# Editing a nanobody against a DUF3572 protein

The target was a DUF3572 domain-containing protein from Hyphomicrobiaceae, and the sequence used may be just one domain of it. The binding site was a largely helical surface with hydrophobic side chains set among acidic and polar ones.

Target sequence: MSRLKPERITSDNAEAIALEALGFLADDPQRLSRFLSLTGMEPVHLRATAKTREFQDAVLEYMLGDESLLLMFCQDAGIDPMAIASAHALLNGNR

Starting nanobody (VHH): QVQLQESGGGLVQAGGSLRLSCAASGNSSSLNFMGWYRQAPGKEREFVAAISSEETTVYADSVKGRFTISRDNAKNTVYLQMNSLKPEDTAVYYCASILTHYWGQGTQVTVSS

Co-folded model of the target and the binder:
Amino acid sequence: MSRLKPERITSDNAEAIALEALGFLADDPQRLSRFLSLTGMEPVHLRATAKTREFQDAVLEYMLGDESLLLMFCQDAGIDPMAIASAHALLNGNR
Amino acid sequence: QVQLQESGGGLVQAGGSLRLSCAASGNSSSLNFMGWYRQAPGKEREFVAAISSEETTVYADSVKGRFTISRDNAKNTVYLQMNSLKPEDTAVYYCASILTHYWGQGTQVTVSS
């Protein structure tokens, strides 16, 4: 059982969580299409921007704005929902 | 700000059941994304279950099939029904408002063999 436990969130952990969330969105064409439509992002720019803090913050913010989507991601990834909120706060610079 | 109050903890024999309640109150008392966490002595706090405002749920693998999280939005209350309890479920159980990091005071659950 590899379910992650709540732990201190670092920049590396937050990036990993955001990339996992992006993968979850990309794994379903309708999820990805809705994300791109609502954020105004062109599919061709995803690879170029995936490593940027701004994009990763946008991915997590999108997830946190849709509680049902967030819970589905957390169930699929085995991630504590509070870790997602903490990762977003770190990437956003919230204290 | 939100105040969370847990209740329903206690001592129960292995295989038994308990129902925990978490009542929310305060200036912004509507329930949003709520969860249950637990902490056994000498261990880190761990996630147990969460429920969205639309009643979508997620559970830790260790409690799936035994625990059920639910909510009553009219009462601003979240519940955790715990069945088939095991000694390893012994912990202080905390209710949390996940997105805003508000926590209750905790309620002790002790499962004896």

All structures and binding outcomes here were computed by a prediction model, not measured. Residues are numbered sequentially along each chain, without an antibody numbering scheme.

At the start, the nanobody's CDR1 residue F33 lay against target E67, L70, L71 and P81. In CDR2, S53 hydrogen-bonded to target E67, and T56 to target S68. Framework residues Y37, F47 and W103 joined CDR3 residues I98 and H101 in covering the target from D80 to M82.

Each round edited the best design so far, called the baseline, and was compared with it. Edits always refer to nanobody residues.

## Round 1: T57V

T57 in CDR2 only grazed target L71 and Q75. Replacing it with valine was predicted to destabilize the complex, and the variant could not be placed reliably. Valine trades a hydroxyl for a methyl group, but such faint contacts do not explain why that mattered.

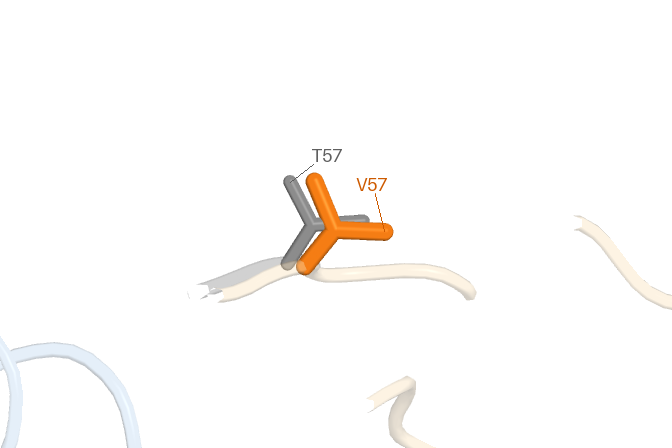
T57V, with no target residue near enough to draw; close-ups show old side chains in gray, new ones in orange and target residues in blue. Here and below, any dashes link polar atoms that lie close in one sampled model; a bond that most other predictions lack is treated as absent in the text.

## Round 2: S52T

S52 in CDR2 rested against target E67. Threonine left predicted stability about the same and was not kept. It reached target L71 as well as E67, but nanobody T56 lost its hold on target S68, and nanobody F47 came off target D80. The gain and losses may have cancelled.

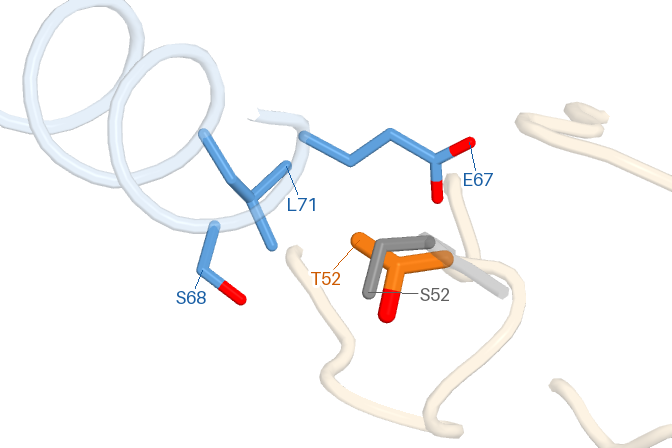
S52T beside target E67, S68 and L71.

## Round 3: S52T and S53R

Both CDR2 serines met target E67, with S53 hydrogen-bonding through its backbone and side chain. Together, the edits were predicted to destabilize the complex, and no dependable binding mode emerged. Since S52T alone had been neutral, arginine was the likely cause. Despite its complementary charge, it may have been too long to reproduce serine's close hydrogen bonds.

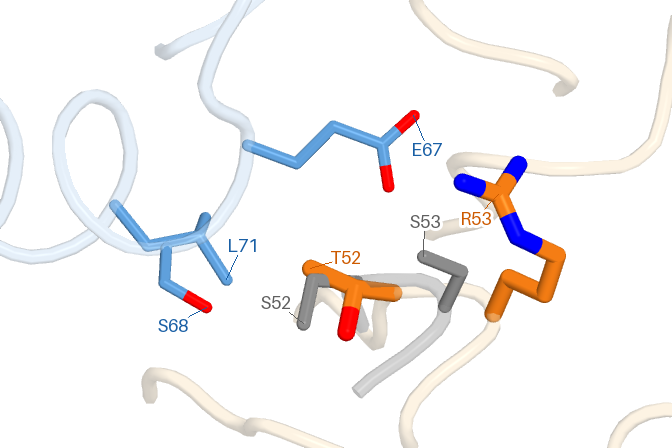
S52T and S53R with target E67, S68 and L71.

## Round 4: E54N, I98M and H101I

E54 in CDR2 brushed target S68. In CDR3, I98 sat against target P81 and M82, and H101 against the same methionine. The prediction was a destabilized complex, with the nanobody's position uncertain. Reshaping the cover over target M82 may have hurt, though no edit was tested alone.

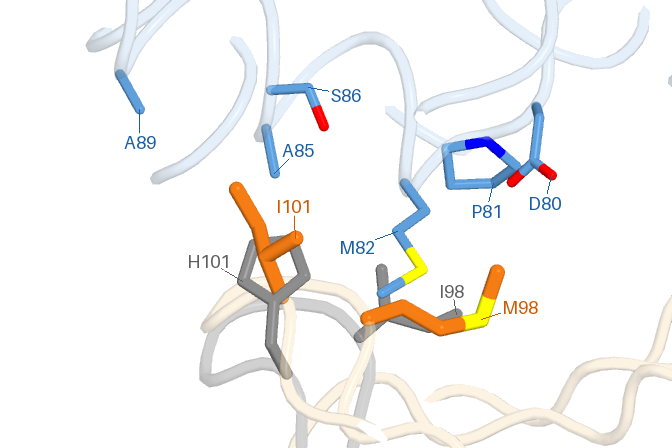
I98M and H101I near target P81, M82, A85 and S86.

## Round 5: F33S, A50P and S52F

F33 spanned target E67, L70, L71 and P81. In CDR2, A50 lightly touched target L71 and P81, and S52 met target E67. This trio was predicted to destabilize the complex and gave no trustworthy pose, so the starting design remained the baseline. Lost hydrophobic surface at 33, a backbone constrained by proline and crowding at 52 were all plausible causes.

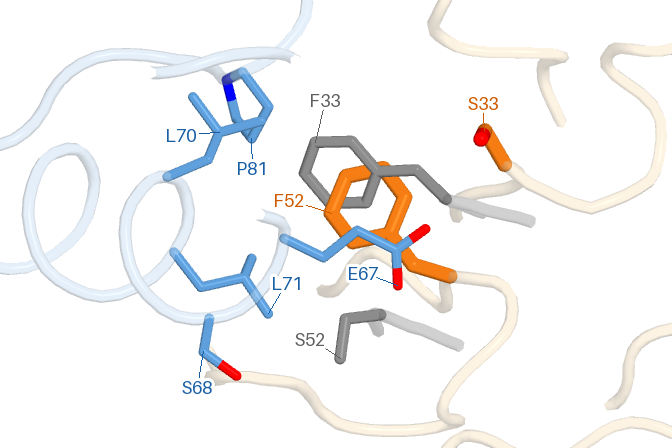
F33S and S52F among target E67, S68, L70, L71 and P81.

## Round 6: L99Y

L99 in CDR3 made only glancing contact with target L64, E67 and A85. Tyrosine was predicted to stabilize the complex and entered the baseline.

Its ring settled against target L64 and E67, and it hydrogen-bonded to the backbone of that leucine. The longer side chain with its polar tip probably bridged a gap, outweighing the packing lost between nanobody T56 and target S68.

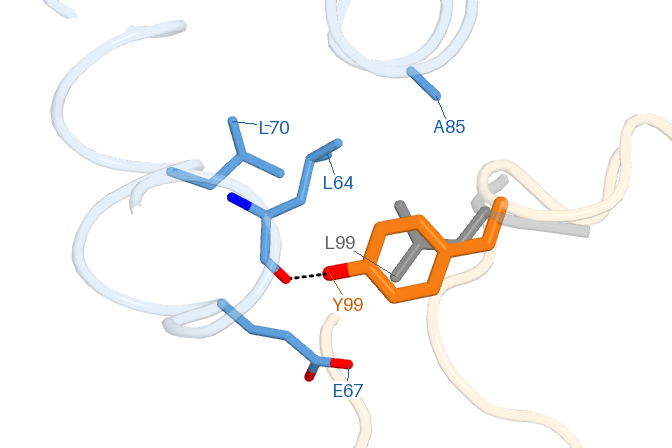
L99Y with target L64, E67, L70 and A85.

## Round 7: V58A

V58 in CDR2 leaned on target L71 and Q75. Trimming it to alanine stabilized the predicted complex, and the edit was carried forward.

Alanine kept both contacts. Nanobody E54 gained a hydrogen bond to target S68 and nanobody T56 packed there again, while nanobody F33 lost touch with target P81. A smaller side chain may have let CDR2 sit closer to the helix.

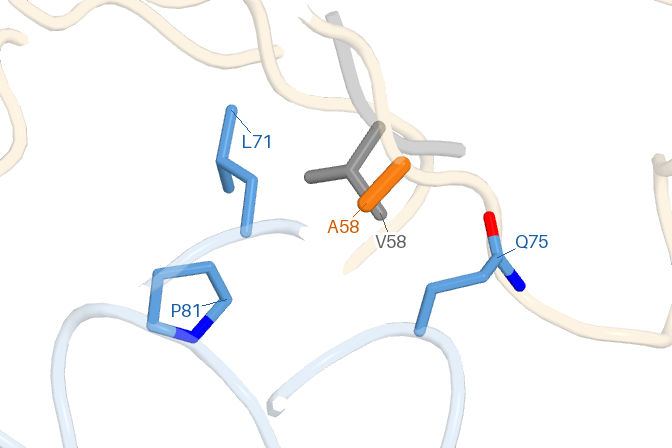
V58A beside target L71, Q75 and P81.

## Round 8: T56K

T56 hydrogen-bonded to target S68 and nestled against both it and target L71. Lysine made no clear difference to predicted stability, so the baseline stood. It still touched target S68, but the hydrogen bonds there from nanobody positions 54 and 56 disappeared, while nanobody F33 regained target P81. Those bonds appeared to be dispensable.

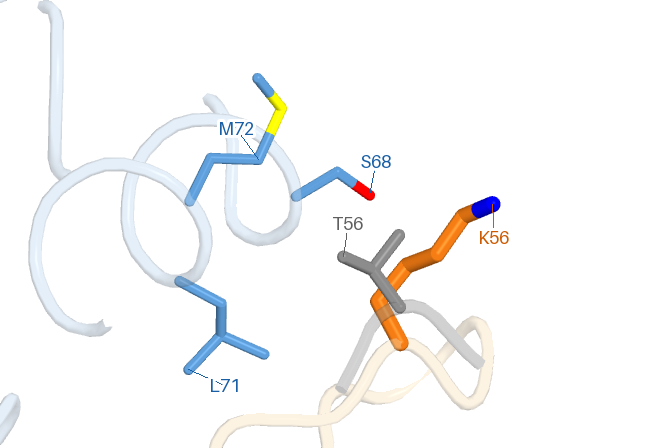
T56K near target S68, L71 and M72.

## Round 9: N32H and Y99F

N32 in CDR1 skimmed target E67, while Y99 lay against target L64 and E67 and bonded to the L64 backbone. The pair was predicted to destabilize the complex.

H32 remained peripheral. F99 kept the packing and added target L70, but had no hydroxyl for the backbone bond. That loss was a likely explanation, although an effect of H32 could not be excluded.

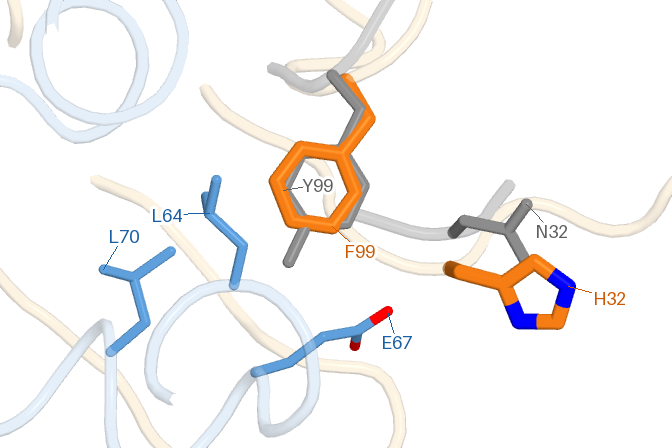
N32H and Y99F with target L64, E67 and L70.

## Round 10: E54Y, Y59K and Y99W

Each old residue made a hydrogen bond: E54 to target S68, Y59 in CDR2 through its backbone to target Q75, and Y99 to the backbone of target L64. The combination was predicted to destabilize the complex severely.

Y54 found no lasting partner, while K59 kept its backbone bond. W99 still packed, but hydrogen-bonded to target E67 in place of L64. That may have been a poor exchange, though the other edits could share the blame.

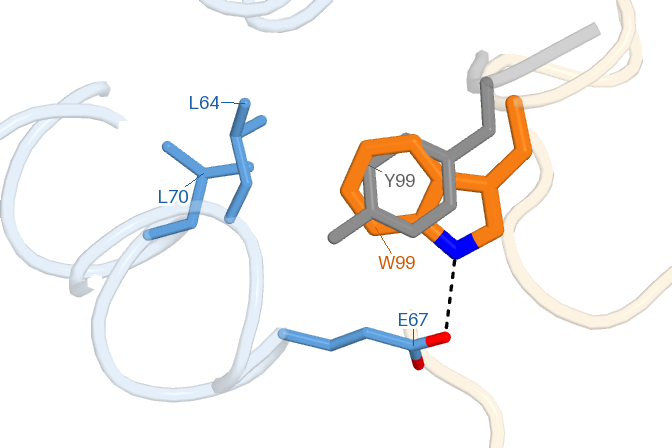
Y99W beside target L64, E67 and L70.

## Round 11: S52Y and Y99F

S52 sat against target E67, and Y99 held the backbone of target L64. A large destabilization was predicted for these edits, with no reliable placement of the nanobody. The drop exceeded that of round 9, which also included Y99F, suggesting that a ring fitted poorly at 52.

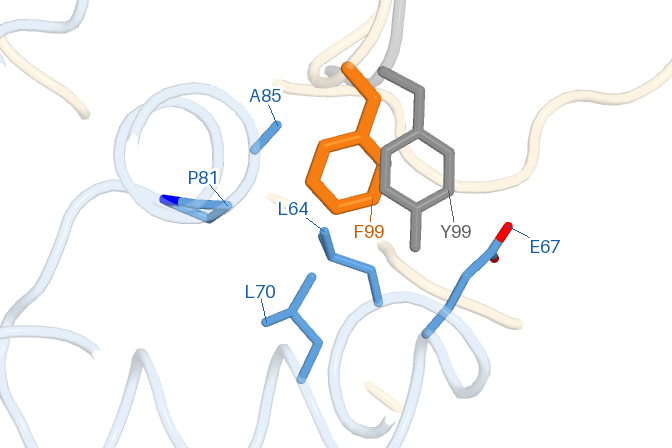
Y99F, overlaid on the baseline's pose, with target L64, E67, L70, P81 and A85.

## Round 12: F33L, I51L and T56S

F33 contacted target E67, L70 and L71, and I51 in CDR2 just reached target L71. T56 touched target S68 and L71, hydrogen-bonding to the serine. These edits were predicted to stabilize the complex, and all three joined the baseline.

L33 packed only against target L71, L51 stayed marginal, and S56 kept the bond to target S68. The backbone of framework R45 gained a hydrogen bond to target K5. Smaller side chains may have let the nanobody seat better, but no single edit could be credited.

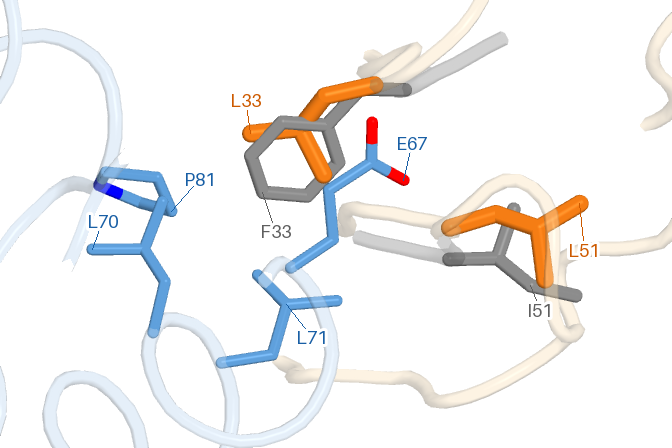
F33L and I51L near target E67, L70, L71 and P81.

## Round 13: E54R

E54 was hydrogen-bonded to target S68. Reversing its charge left the predicted complex about as stable as before, and the edit was dropped. Arginine made no persistent target contact, and framework E44 slipped off target K5. The bond from position 54 again seemed to contribute little.

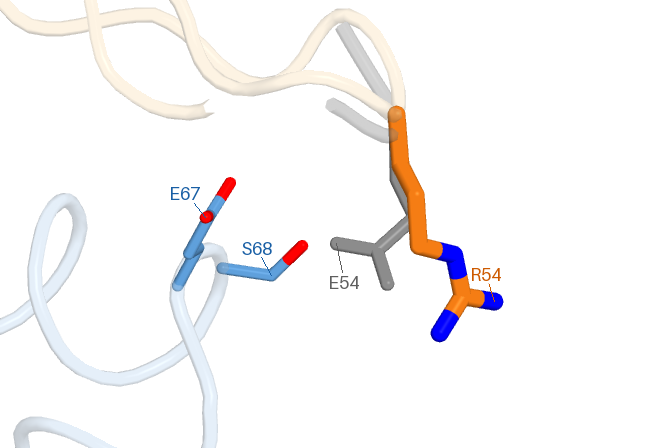
E54R with target E67 and S68.

## Round 14: L51Y

L51 had only a faint contact with target L71. Tyrosine was predicted to be roughly neutral, leaving the baseline unchanged. It had no consistent target contact, which probably explained why its bulk was tolerated. Elsewhere, nanobody H101 bonded to target S86, and nanobody E54 bonded to the backbone of target S68 but approached the like-charged target D66.

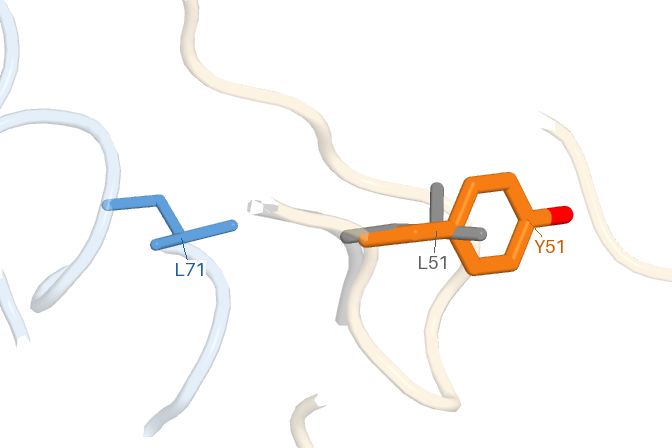
L51Y beside target L71.

## Round 15: L33G, L51A and T57Y

L33 rested on target L71, which L51 and T57 only brushed; T57 also grazed target Q75. The set was predicted to destabilize the complex sharply.

G33 made a backbone hydrogen bond to target E67 but gave up the packing on target L71, while A51 and Y57 stayed peripheral. Nanobody Y99 also lost its bond to target L64. Removing the side chain at 33 may have loosened the interface, though its effect was not isolated.

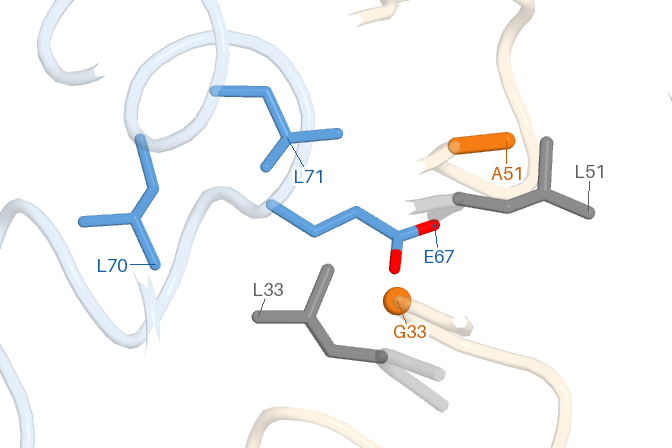
L33G and L51A with target E67, L70 and L71.

## Round 16: S52V

S52 still lay against target E67. Valine was predicted to destabilize the complex greatly, and no convincing bound arrangement was found. Valine is nearly the same shape as threonine, which had been tolerated on an earlier baseline. This suggested that a hydroxyl mattered beside the target's charged glutamate.

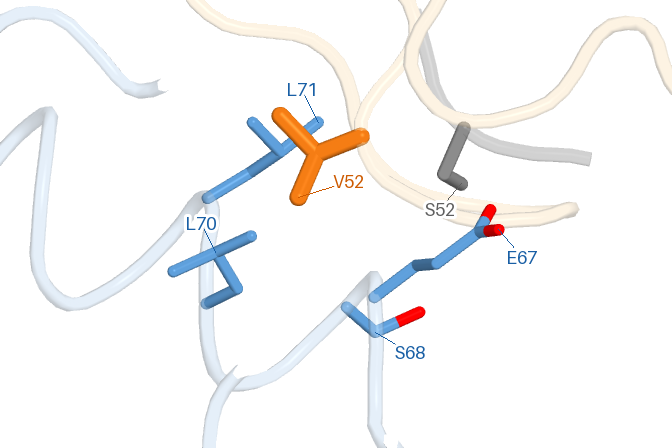
S52V, superimposed on the baseline's pose, with target E67, S68, L70 and L71.

## Round 17: L51I and E54G

L51, returning here to isoleucine, scarcely reached target L71, while E54 bonded to target S68. The two edits were predicted to stabilize the complex, and both were kept.

I51 stayed marginal and G54 made no regular target contact. Nanobody E44 and A50 lost their packing on target K5 and L71, respectively, so the contacts did not explain the gain. Glycine may have eased the CDR2 turn or removed a negative charge near an acidic surface, but I51 could also have contributed.

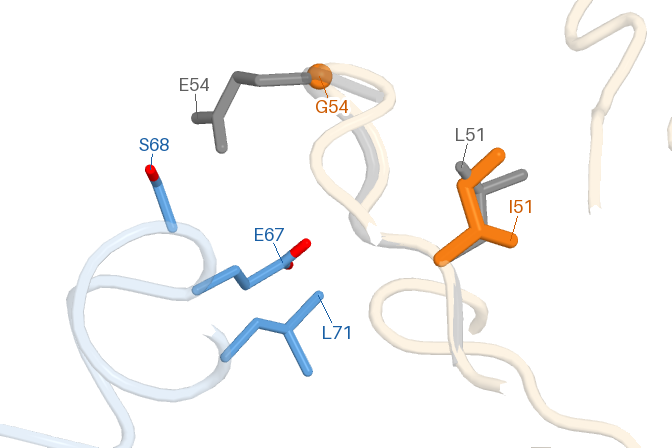
L51I and E54G near target E67, S68 and L71.

## Round 18: S52H

S52 sat against target E67, next to the hydrogen bonds from nanobody S53. With histidine there, the complex was predicted to be strongly destabilized.

H52 made its own hydrogen bond to target E67, but nanobody S53 lost its backbone bond there. Framework E44 lost a salt bridge to target R8, and framework R45 its bond to target K5, while nanobody Y102 and W103 picked up target R3 and L4. The larger side chain probably shifted the whole nanobody.

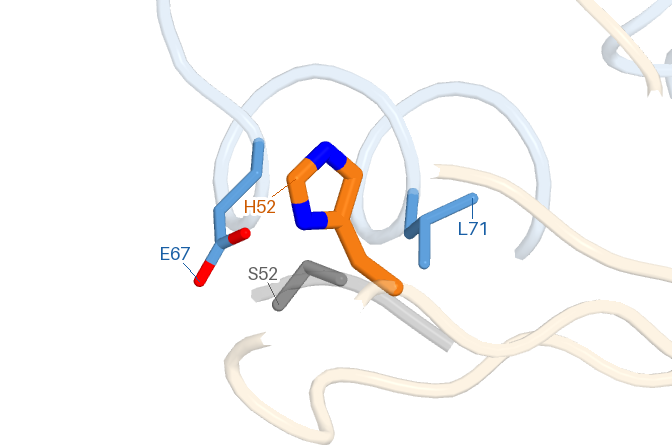
S52H with target E67 and L71.

## The final design: F33L, E54G, T56S, V58A and L99Y

The round 17 design was the best overall. It was predicted to form a far more stable complex than the starting nanobody, with a confidently modelled interface.

Final sequence: QVQLQESGGGLVQAGGSLRLSCAASGNSSSLNLMGWYRQAPGKEREFVAAISSGESTAYADSVKGRFTISRDNAKNTVYLQMNSLKPEDTAVYYCASIYTHYWGQGTQVTVSS

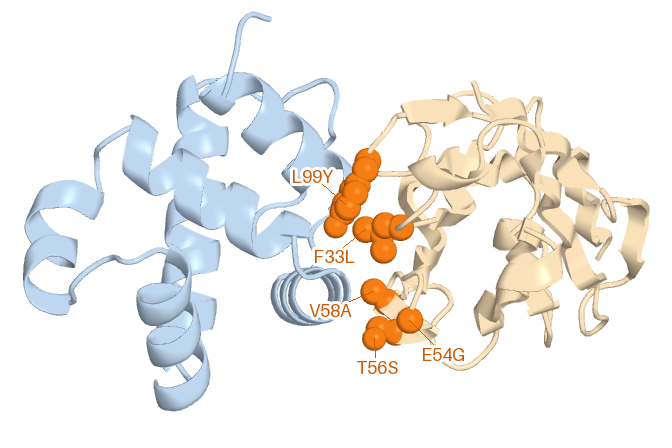
The final complex, with the target in pale blue, the nanobody in pale orange and side chains that differ from the start as orange spheres.

## What this target wants from a binder

The predictions favored tyrosine at nanobody position 99, with its ring against target L64, E67 and L70 and its hydroxyl bonded to the L64 backbone. In CDR2 they favored small residues: serines at 52 and 53 against target E67, and alanine at 58 against target L71 and Q75. Leucine at 33, covering target L71, was favored as part of a combination, as were glycine at 54 and serine at 56. Nanobody positions 51, 54 and 56 each tolerated a quite different side chain.

The rest of the modelled interface came from unchanged residues. Nanobody Y37, F47, I98, H101 and W103 gave target D80, P81 and M82 a mostly aromatic and hydrophobic cover. Nanobody E44 paired with target R8, and the backbones of nanobody R45 and Y59 bonded to target K5 and Q75.

The clearest thing to avoid was a bulky or purely hydrophobic side chain at nanobody position 52. The predictions also went against valine at 57 and, within combinations, arginine at 53, a tiny residue at 33, and phenylalanine or tryptophan at 99. Overall, they favored a compact CDR2 lying close to the target helix, alongside a CDR3 tyrosine that reached its backbone.